Student: The target is a DUF4192 family protein from Bifidobacterium: MEATQCGIVPSMGLPKPESGTTEEVHDMGGICNGDDGGKCKGGYEYDLRSRIQEPRSSEAGVGERLMSFSERELDDTGRLLRERCREGGMCDAIRAYLQNPLDHWMDALRCGEGLGRTDMAAFAVGMNRTLAIRDALLISIILDEERCPREFLLDFASRPMLPRNARRLEKLLSESFHDAAAHPDMKRCSRGIGTLFDIIEAVPESYHVQPLAVIGYVLWWLGDDRAMLCAMRALAIDEGCSLAAIVCSAVHRHVGPAWIGETTGDTP

The starting design is a 71-residue minibinder: MTYEERIRELVDKLDSESIKELVDEILDEDGSDFYALDWFQMFYNMAEEDGDEAAEIYREIAEVLEEMLED

Structure prediction before any mutation:
Amino acid sequence: MEATQCGIVPSMGLPKPESGTTEEVHDMGGICNGDDGGKCKGGYEYDLRSRIQEPRSSEAGVGERLMSFSERELDDTGRLLRERCREGGMCDAIRAYLQNPLDHWMDALRCGEGLGRTDMAAFAVGMNRTLAIRDALLISIILDEERCPREFLLDFASRPMLPRNARRLEKLLSESFHDAAAHPDMKRCSRGIGTLFDIIEAVPESYHVQPLAVIGYVLWWLGDDRAMLCAMRALAIDEGCSLAAIVCSAVHRHVGPAWIGETTGDTP
Amino acid sequence: MTYEERIRELVDKLDSESIKELVDEILDEDGSDFYALDWFQMFYNMAEEDGDEAAEIYREIAEVLEEMLED
């Protein structure tokens, strides 16, 4: 019996069907072997550490962002998506829903622009209602824009079951996880994590599950063992979040992307 | 009945061309049953919020897709 890949993307590559295939994947030891040789240090790392361990303080310090969304505001955003689905079908509704927010999301990844209030609601609700939107955001963080351009993200999010999208996603993730030269973009990942925390800190707890699971996955991709903390927070809210369960399993079993094994080599 | 026959019988009750087209895409063996299930769960939730009687049909389709994923 094949083990169920109940993650959001069945082919994320975390579990390998063939045991003992490559030693680099299993040779993560401590997950992150970085010290000052890593790409992240100083203020960025400190800021992420505190947000991983604690909810956002009610003190001033969220920049110009308004405080929190009510359940009613998010329900209204979800109602808008539902109305568009009724009028034009799901594919067109999701594509229209993401048109502007995705541009702003990609700017956040490129240069650290903060999301506006409308964009935060769109993503909190979007990830909560459809896992294809969650996974589009996830892959936009861990893959570069050349391999994962805006138009592919829209096509995937709006038609995720199509064979061409399923095959392309599988290929991209498998290549990234098994290619020791496929190193994370530390700034892009830090911006993605920070942006997801901005969303989490603005929305009610019922909307935290998917963003926390994505953060856990990205931390795992970075070799950061704090991935377990974010994944466990997601599971504490919703034990059915298979993405968070997969992250916990990968961290616990010391399964990681191939690039981590390469950074421990200091041979010629 | 096969999974495909069960799903098509349920879809016929919906009288919806867009859902019928979606089901045709799902039944392509190279497609993703995982995201198909996600979408029918979303359809169920939306119909429940509206009090739409179609909600029960969407739930039944999602149940068949869950069975297919475990196959």
């Amino acid at each position: 019996m094949e083990a169920t890949q109940c993650g959001i993307v069945p082919s994320m590559g975390l579990p390998k069907p063939e045991s003992g295939t490559t030693e680099e994947v299993h040779d993560m030891g401590g997950i992150c072997n970085g010290d000052d040789g890593g790409k992240c240090k100083g203020g960025y790392e400190y800021d992420l550490r505190s947000r991983i361990q604690e909810p956002r303080s009610s003190e001033a310090g969220v920049g110009e962002r308004l405080m929190s969304f009510s359940e009613r505001e998010l329900d209204d955003t979800g109602r808008l998506l539902r109305e568009r689905c009724r009028e034009g079908g799901m594919c067109d509704a999701i594509r229209a829903y993401l048109q502007n927010p995705l541009d702003h999301w990609m700017d956040a990844l490129r240069c650290g622009e903060g999301l506006g209030r409308t964009d935060m609601a769109a993503f909190a609700v979007g990830m909560n209602r459809t896992l294809a939107i969650r996974d589009a955001l996830l892959i936009s963080i861990i893959l570069d824009e050349e391999r994962c351009p805006r138009e592919f993200l829209l096509d995937f999010a709006s038609r995720p079951m199509l064979p061409r999208n399923a095959r392309r996603l599988e290929k991209l993730l498998s290549e990234s996880f098994h290619d020791a030269a496929a190193h994370p973009d530390m700034k892009r990942c830090s911006r993605g994590i920070g942006t997801l925390f901005d969303i989490i800190e603005a929305v009610p707890e019922s909307y935290h599950v998917q963003p926390l699971a994505v953060i856990g996955y990205v931390l795992w991709w970075l070799g950061d063992d704090r991935a377990m903390l974010c994944a466990m927070r997601a599971l504490a809210i919703d034990e059915g979040c298979s993405l968070a369960a997969i992250v916990c399993s990968a961290v616990h079993r010391h399964v990681g992307p191939a690039w981590i094994g390469e950074t421990t080599g200091d041979t010629p | 009945m096969t999974y495909e026959e069960r799903i098509r019988e349920l879809v016929d009750k919906l009288d919806s061309e867009s859902i019928k087209e979606l089901v045709d895409e799902i039944l392509d063996e190279d497609g993703s049953d995982f995201y198909a299930l996600d979408w029918f769960q979303m359809f169920y939730n939306m119909a429940e919020e509206d009090g739409d009687e179609a909600a029960e049909i969407y739930r039944e389709i999602a149940e068949v897709l869950e069975e297919m994923l475990e196959d």

How does it sit?

Tutor: All structures and binding outcomes here are computed estimates, and none has been measured. Binder helix 3 runs along the target, with Tyr35 and Asp38 making hydrogen bonds, Trp39, Met42, Phe43 and Met46 gathering around target Met90, and Glu49 and Asp50 pairing with arginines. Helix 2 and the following loop lie against target Met161.

Student: Take F34M/D38A/D50P, in helix 3. Phe34 touches target Pro10 and Leu131, Asp38 hydrogen-bonds to target Thr130 and Leu131, and Asp50 pairs with target Arg82 and Arg86. Is predicted binding preserved, improved or reduced against the parent, our best design so far?

Tutor: Greatly reduced, with no reliable pose. Alanine cannot make those hydrogen bonds, and proline removes a charge and may distort the helix, but the changes cannot be judged separately.

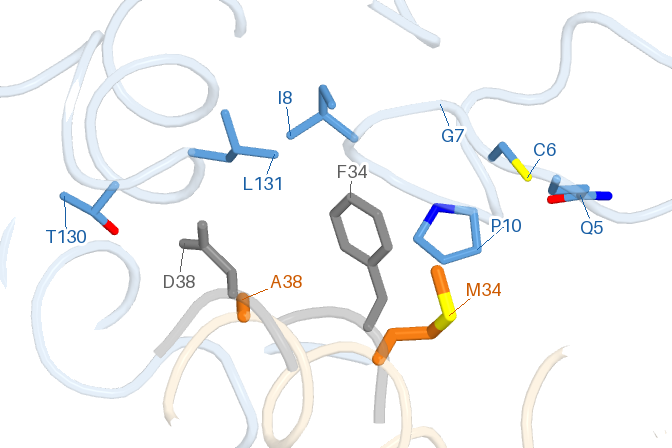
F34M and D38A on the parent's pose near target Pro10, Thr130 and Leu131, with old side chains gray, new ones orange and target residues blue. Dashes in these pictures mark polar contacts in a single prediction; the discussion ignores those that don't recur across predictions.

Student: Binder Asp28 grazes target Pro163, Tyr35 hydrogen-bonds to target Ile8 and Asp135, and Met46 touches target Arg82, Cys85 and Met90. True or false: D28I/Y35F/M46K would boost predicted affinity.

Tutor: False; it falls sharply, and the binder's placement is uncertain. Plausibly the tyrosine hydroxyl is missed, or target Arg82 repels the lysine.

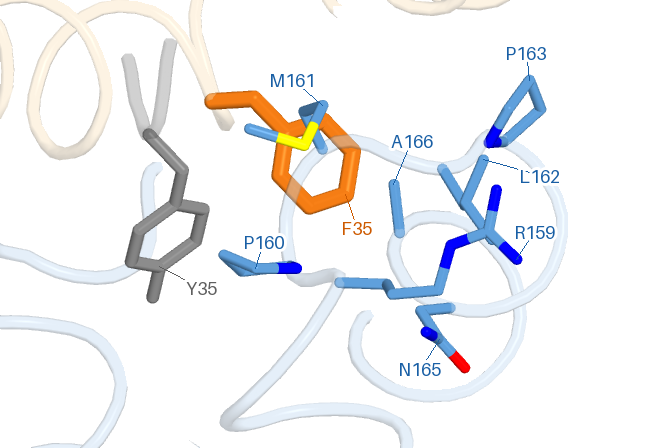
Y35F on the parent's pose, near target Pro160 and Met161.

Student: Loop residue Ser32 shares a backbone hydrogen bond with target Met161, and Tyr35 nestles against target Phe156 and Pro160. Where does S32Y/Y35I stand in modelled binding?

Tutor: Far behind the parent, without a trustworthy pose. Isoleucine lacks both ring and hydroxyl, while tyrosine may crowd the loop.

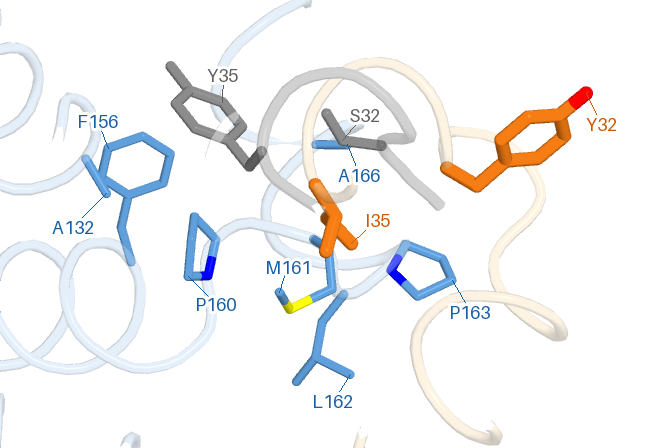
S32Y and Y35I on the parent's pose, near target Phe156, Pro160 and Met161.

Student: Binder Met42 lies against target Met90, Arg129 and Thr130. In which direction does M42I push predicted binding?

Tutor: Steeply downward, and no clear pose emerges. Both residues are hydrophobic, so shape probably matters: isoleucine branches next to the backbone and has less reach.

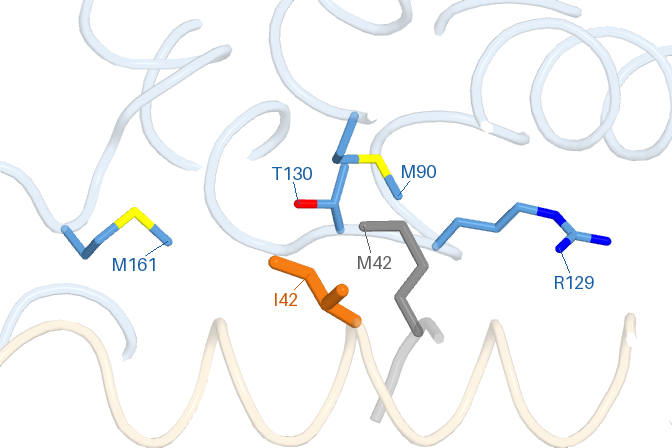
M42I on the parent's pose, near target Met90, Arg129 and Thr130.

Student: Asp28 in helix 2 and Gly31 in the loop both brush target Pro163, and the glycine also brushes Met161. Is D28N/G31N a predicted improvement?

Tutor: No, a step backward. Asn28 holds no steady contact, Asn31 only skims the target, and binder Ser32 loses its backbone hydrogen bond. Replacing the flexible glycine may reshape the loop, though that change is not isolated.

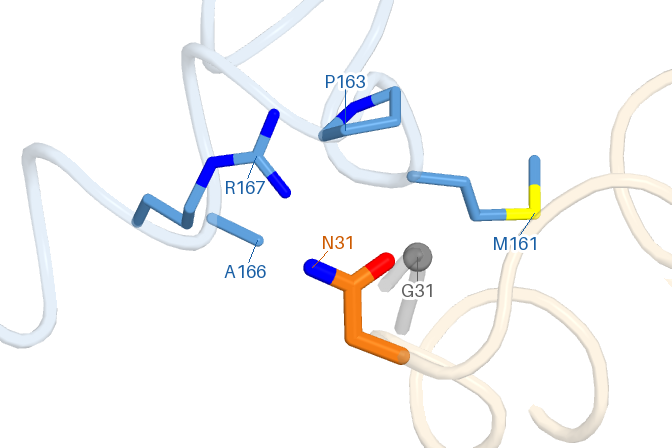
G31N near target Met161, Pro163, Ala166 and Arg167.

Student: Binder Glu49 forms salt bridges with target Arg82 and Arg129. Does E49N preserve, improve or reduce expected binding?

Tutor: It reduces it severely, leaving no dependable pose. Asparagine is shorter and neutral, so it presumably cannot hold the two positive side chains.

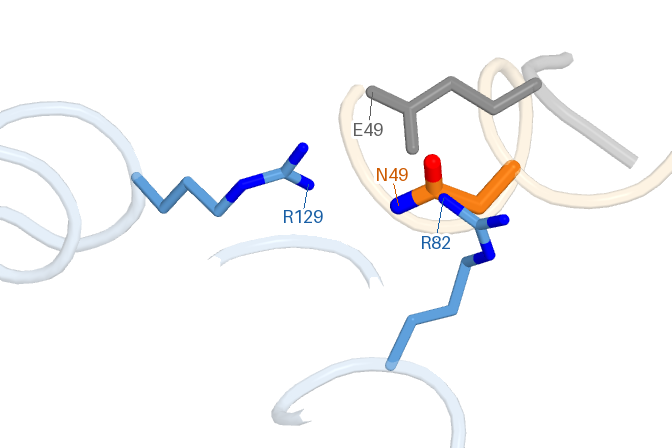
E49N on the parent's pose, near target Arg82 and Arg129.

Student: Met68 and Glu70, in binder helix 4, have no lasting contact with the target. True or false: M68L/E70A would raise computed affinity.

Tutor: True, it goes up, and this variant becomes the parent. Neither new residue engages the target, so the contacts do not explain the gain.

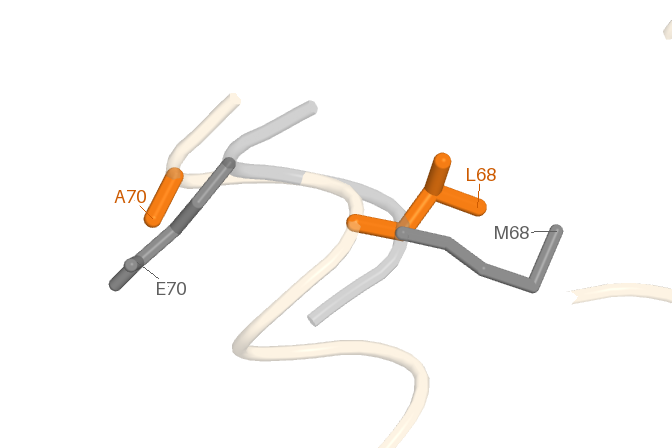
M68L and E70A, with no target residue close enough to draw.

Student: Ser32 rests on target Met161, and Glu49 bridges target Arg82 and Arg129. Where do the predictions place S32W/E49W?

Tutor: Far behind the new parent, with its placement unresolved. Losing the acid fits the E49N result, although either bulky tryptophan could also clash.

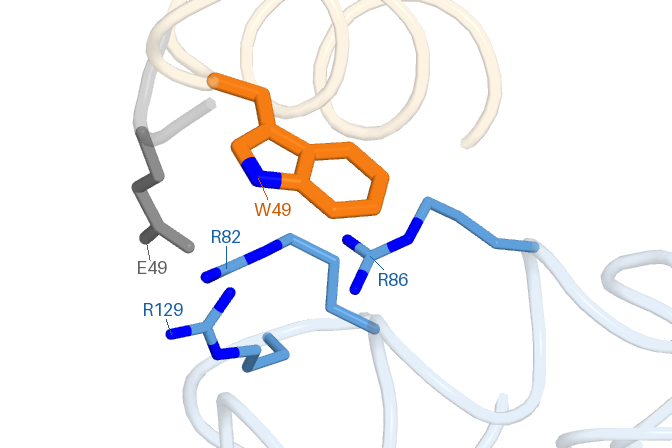
E49W on the parent's pose, near target Arg82, Arg86 and Arg129.

Student: In this parent, Phe34 touches target Gly7 and Leu131, while Ser32 holds target Met161. Which way does S32F/F34Q move modelled binding?

Tutor: Far downward, with no convincing pose. A ring may not fit the loop, or polar glutamine may cover the target's leucine poorly.

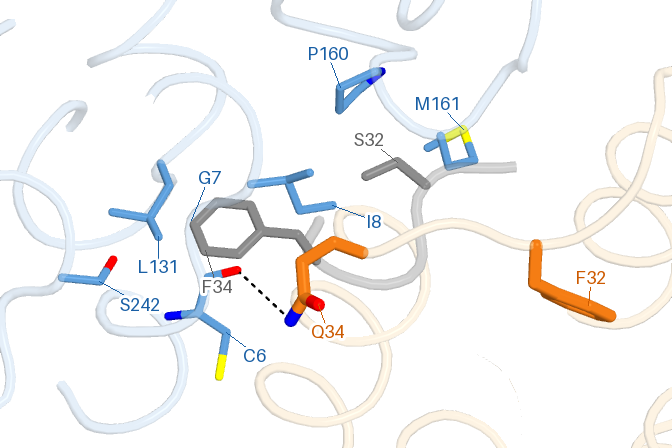
S32F and F34Q near target Gly7, Leu131 and Met161.

Student: S32Y/Y35S changes that same serine and Tyr35, which hydrogen-bonds to target Asp135 and lies against Phe156, Pro160 and Met161. Is it expected to improve on the parent?

Tutor: No, it is a long step backward, and the binder sits differently. Tyr32 finds no stable partner, while Ser35 touches target Leu131 and hydrogen-bonds to target Arg134 and Asp135. Those bonds apparently cannot make up for the lost ring and loop contacts.

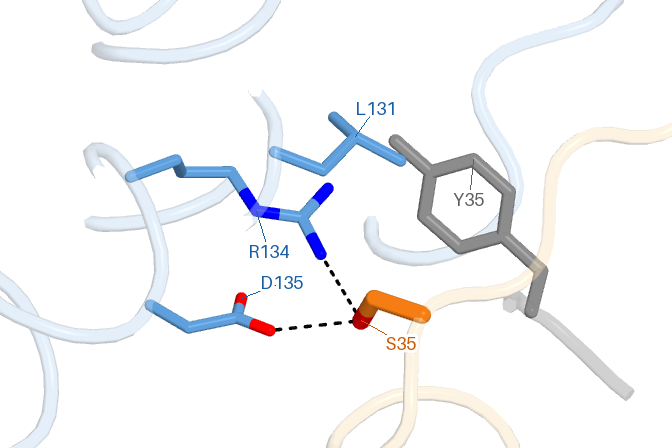
Y35S near target Leu131, Arg134 and Asp135, with the parent laid onto the new pose.

Student: Phe43, in helix 3, leans on target Met90. Is predicted binding preserved, improved or reduced following F43A?

Tutor: Greatly improved, and the change is carried forward. Ala43 only grazes the methionine, but the binder shifts and its Met42 reaches target Ile94. Some contacts go, including binder Glu25's salt bridge to target Arg159. The large ring probably kept the helix from settling into a better position.

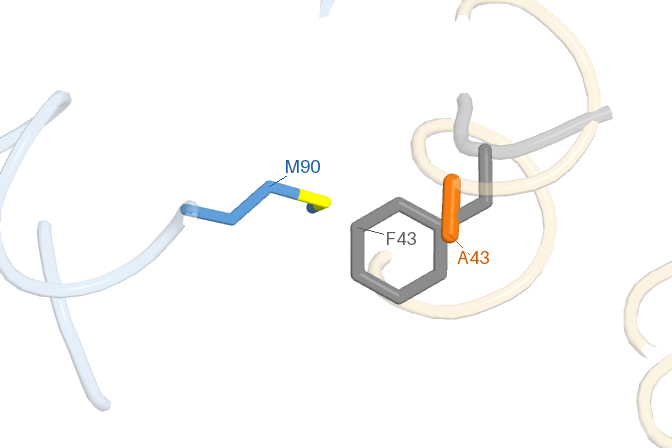
F43A beside target Met90.

Student: Met46 now touches target Arg82 and Cys85, and Ser32 still bonds to target Met161. True or false: S32Y/M46W would boost modelled affinity.

Tutor: False; it drops a long way. Trp46 adds contacts with target Leu81 and Arg129, but Tyr32 makes no steady contact, Asp38 loses target Thr130, and Met42 loses target Ile94. Added bulk at either position may lever helix 3 out of place.

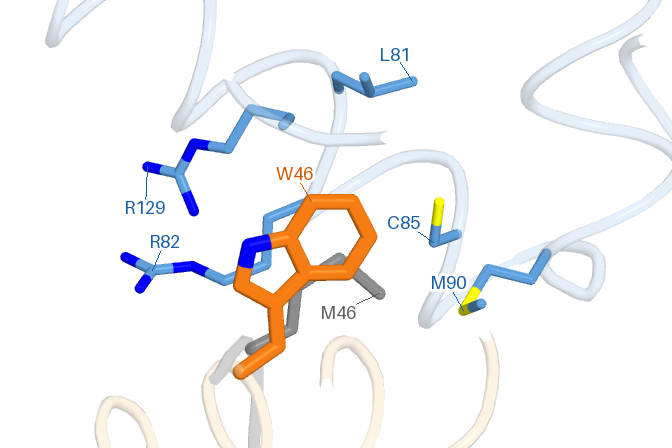
M46W among target Leu81, Arg82, Cys85, Met90 and Arg129.

Student: Binder Asp38 hydrogen-bonds to target Thr130 and the backbone of Leu131. Where does D38A alone stand in predicted binding?

Tutor: Far behind the parent. Ala38 keeps no hold on the target. This single change shows the aspartate's importance, probably as a hydrogen-bond acceptor that pins helix 3 in position.

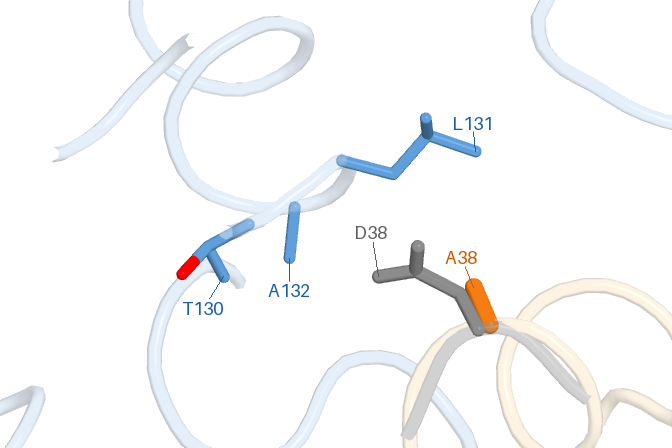
D38A near target Thr130, Leu131 and Ala132.

Student: I26R/D30P/D38S also replaces that aspartate, along with helix 2's Ile26, which lies on target Met161, and the loop's Asp30, which brushes target Pro163. In which direction does computed binding go?

Tutor: Sharply downward, with no credible pose. Serine may be too short to replace the aspartate, though arginine beside a hydrophobic residue or a stiffened loop could contribute.

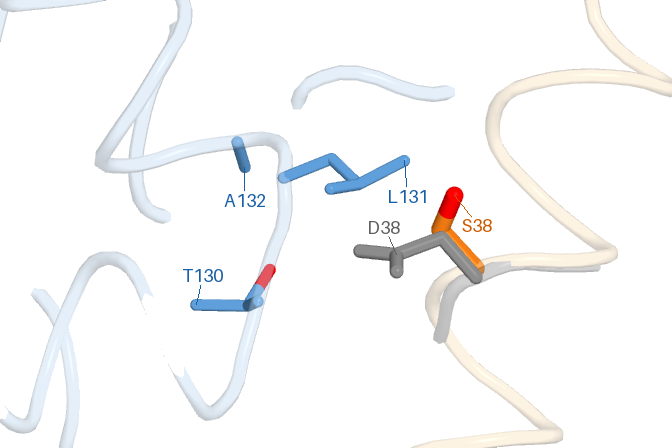
D38S on the parent's pose, near target Thr130, Leu131 and Ala132.

Student: Ile26 touches target Met161, loop residue Glu29 touches target Pro163 and hydrogen-bonds through its backbone to target Arg167, and Leu68 has no regular target contact. Is I26Y/E29D/L68M a predicted improvement?

Tutor: Yes, and it becomes the parent. Tyr26 stays on the methionine, and Asp29 forms a salt bridge with target Arg167. Binder Glu25 gains one with target Arg164, and Leu22 reaches target Arg159 and Leu162. Better charge pairing and packing may explain the gain, but no single change can take the credit.

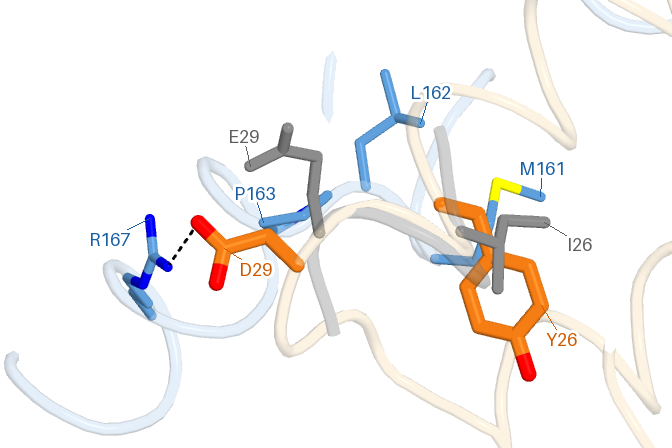
I26Y and E29D near target Met161, Pro163 and Arg167.

Student: Asp28 now has no stable target contact, while Met42 sits among target Leu81, Met90, Ile94, Arg129 and Thr130. Does D28E/M42F preserve, improve or reduce expected binding?

Tutor: It roughly preserves it, so the parent stays. Glu28 remains unengaged, and Phe42 touches the same residues as the methionine. This pocket seems to accept a flat ring without rewarding it.

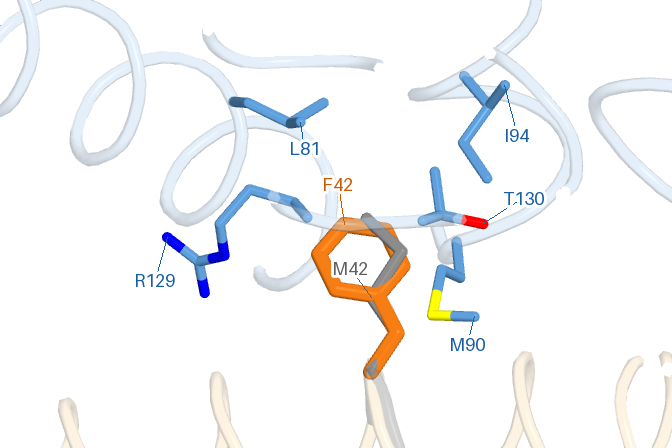
M42F among target Leu81, Met90, Ile94, Arg129 and Thr130.

Student: Tyr26 covers target Met161, Asp29 pairs with target Arg167, and Met42 fills that pocket. True or false: Y26E/D29W/M42L would raise predicted affinity.

Tutor: False; it falls heavily, and the pose is uncertain. The variant puts a charge by the target's methionine and removes a salt-bridging acid. Branched leucine may also fit poorly, but its share is unknown.

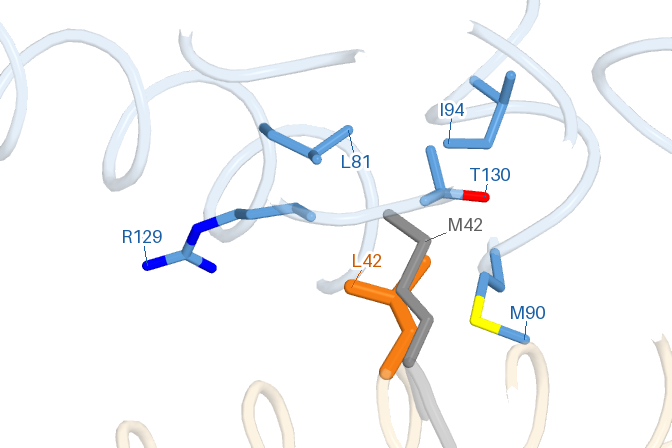
M42L on the parent's pose, near target Leu81, Met90 and Ile94.

Student: Which design is best overall?

Tutor: The one carrying I26Y/E29D/F43A/E70A, with position 68 back to methionine. It is predicted to bind far better than the start, with a confidently modelled interface: MTYEERIRELVDKLDSESIKELVDEYLDDDGSDFYALDWFQMAYNMAEEDGDEAAEIYREIAEVLEEMLAD

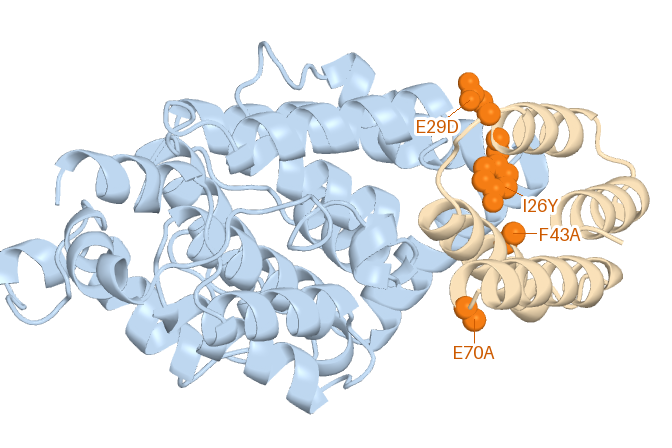
The final complex, with the target pale blue, the binder pale orange and side chains that differ from the start as orange spheres.

Student: What does this target want from a binder?

Tutor: The predictions favor a helix with a hydrophobic middle and well-placed acids. Single changes give the firmest evidence: Asp38 for target Thr130 and Leu131, Glu49 for target Arg82 and Arg129, small Ala43 facing target Met90, and Met42 in the neighboring pocket. Phenylalanine also appears tolerated at 42.

Combined changes suggest keeping binder Phe34, Tyr35 with its ring and hydroxyl, Met46 and acidic Asp50, with Tyr26 over target Met161 and Asp29 beside target Arg167. Binder Leu22, Glu25 and Trp39 also line the interface, but no variant tests them.

The predictions disfavor stripping the acids at 38 or 49, isoleucine at 42 and phenylalanine at 43. Less certainly, they argue against replacing binder Gly31 or putting an aromatic ring at 32, where a small serine lets the loop's backbone bond to target Met161.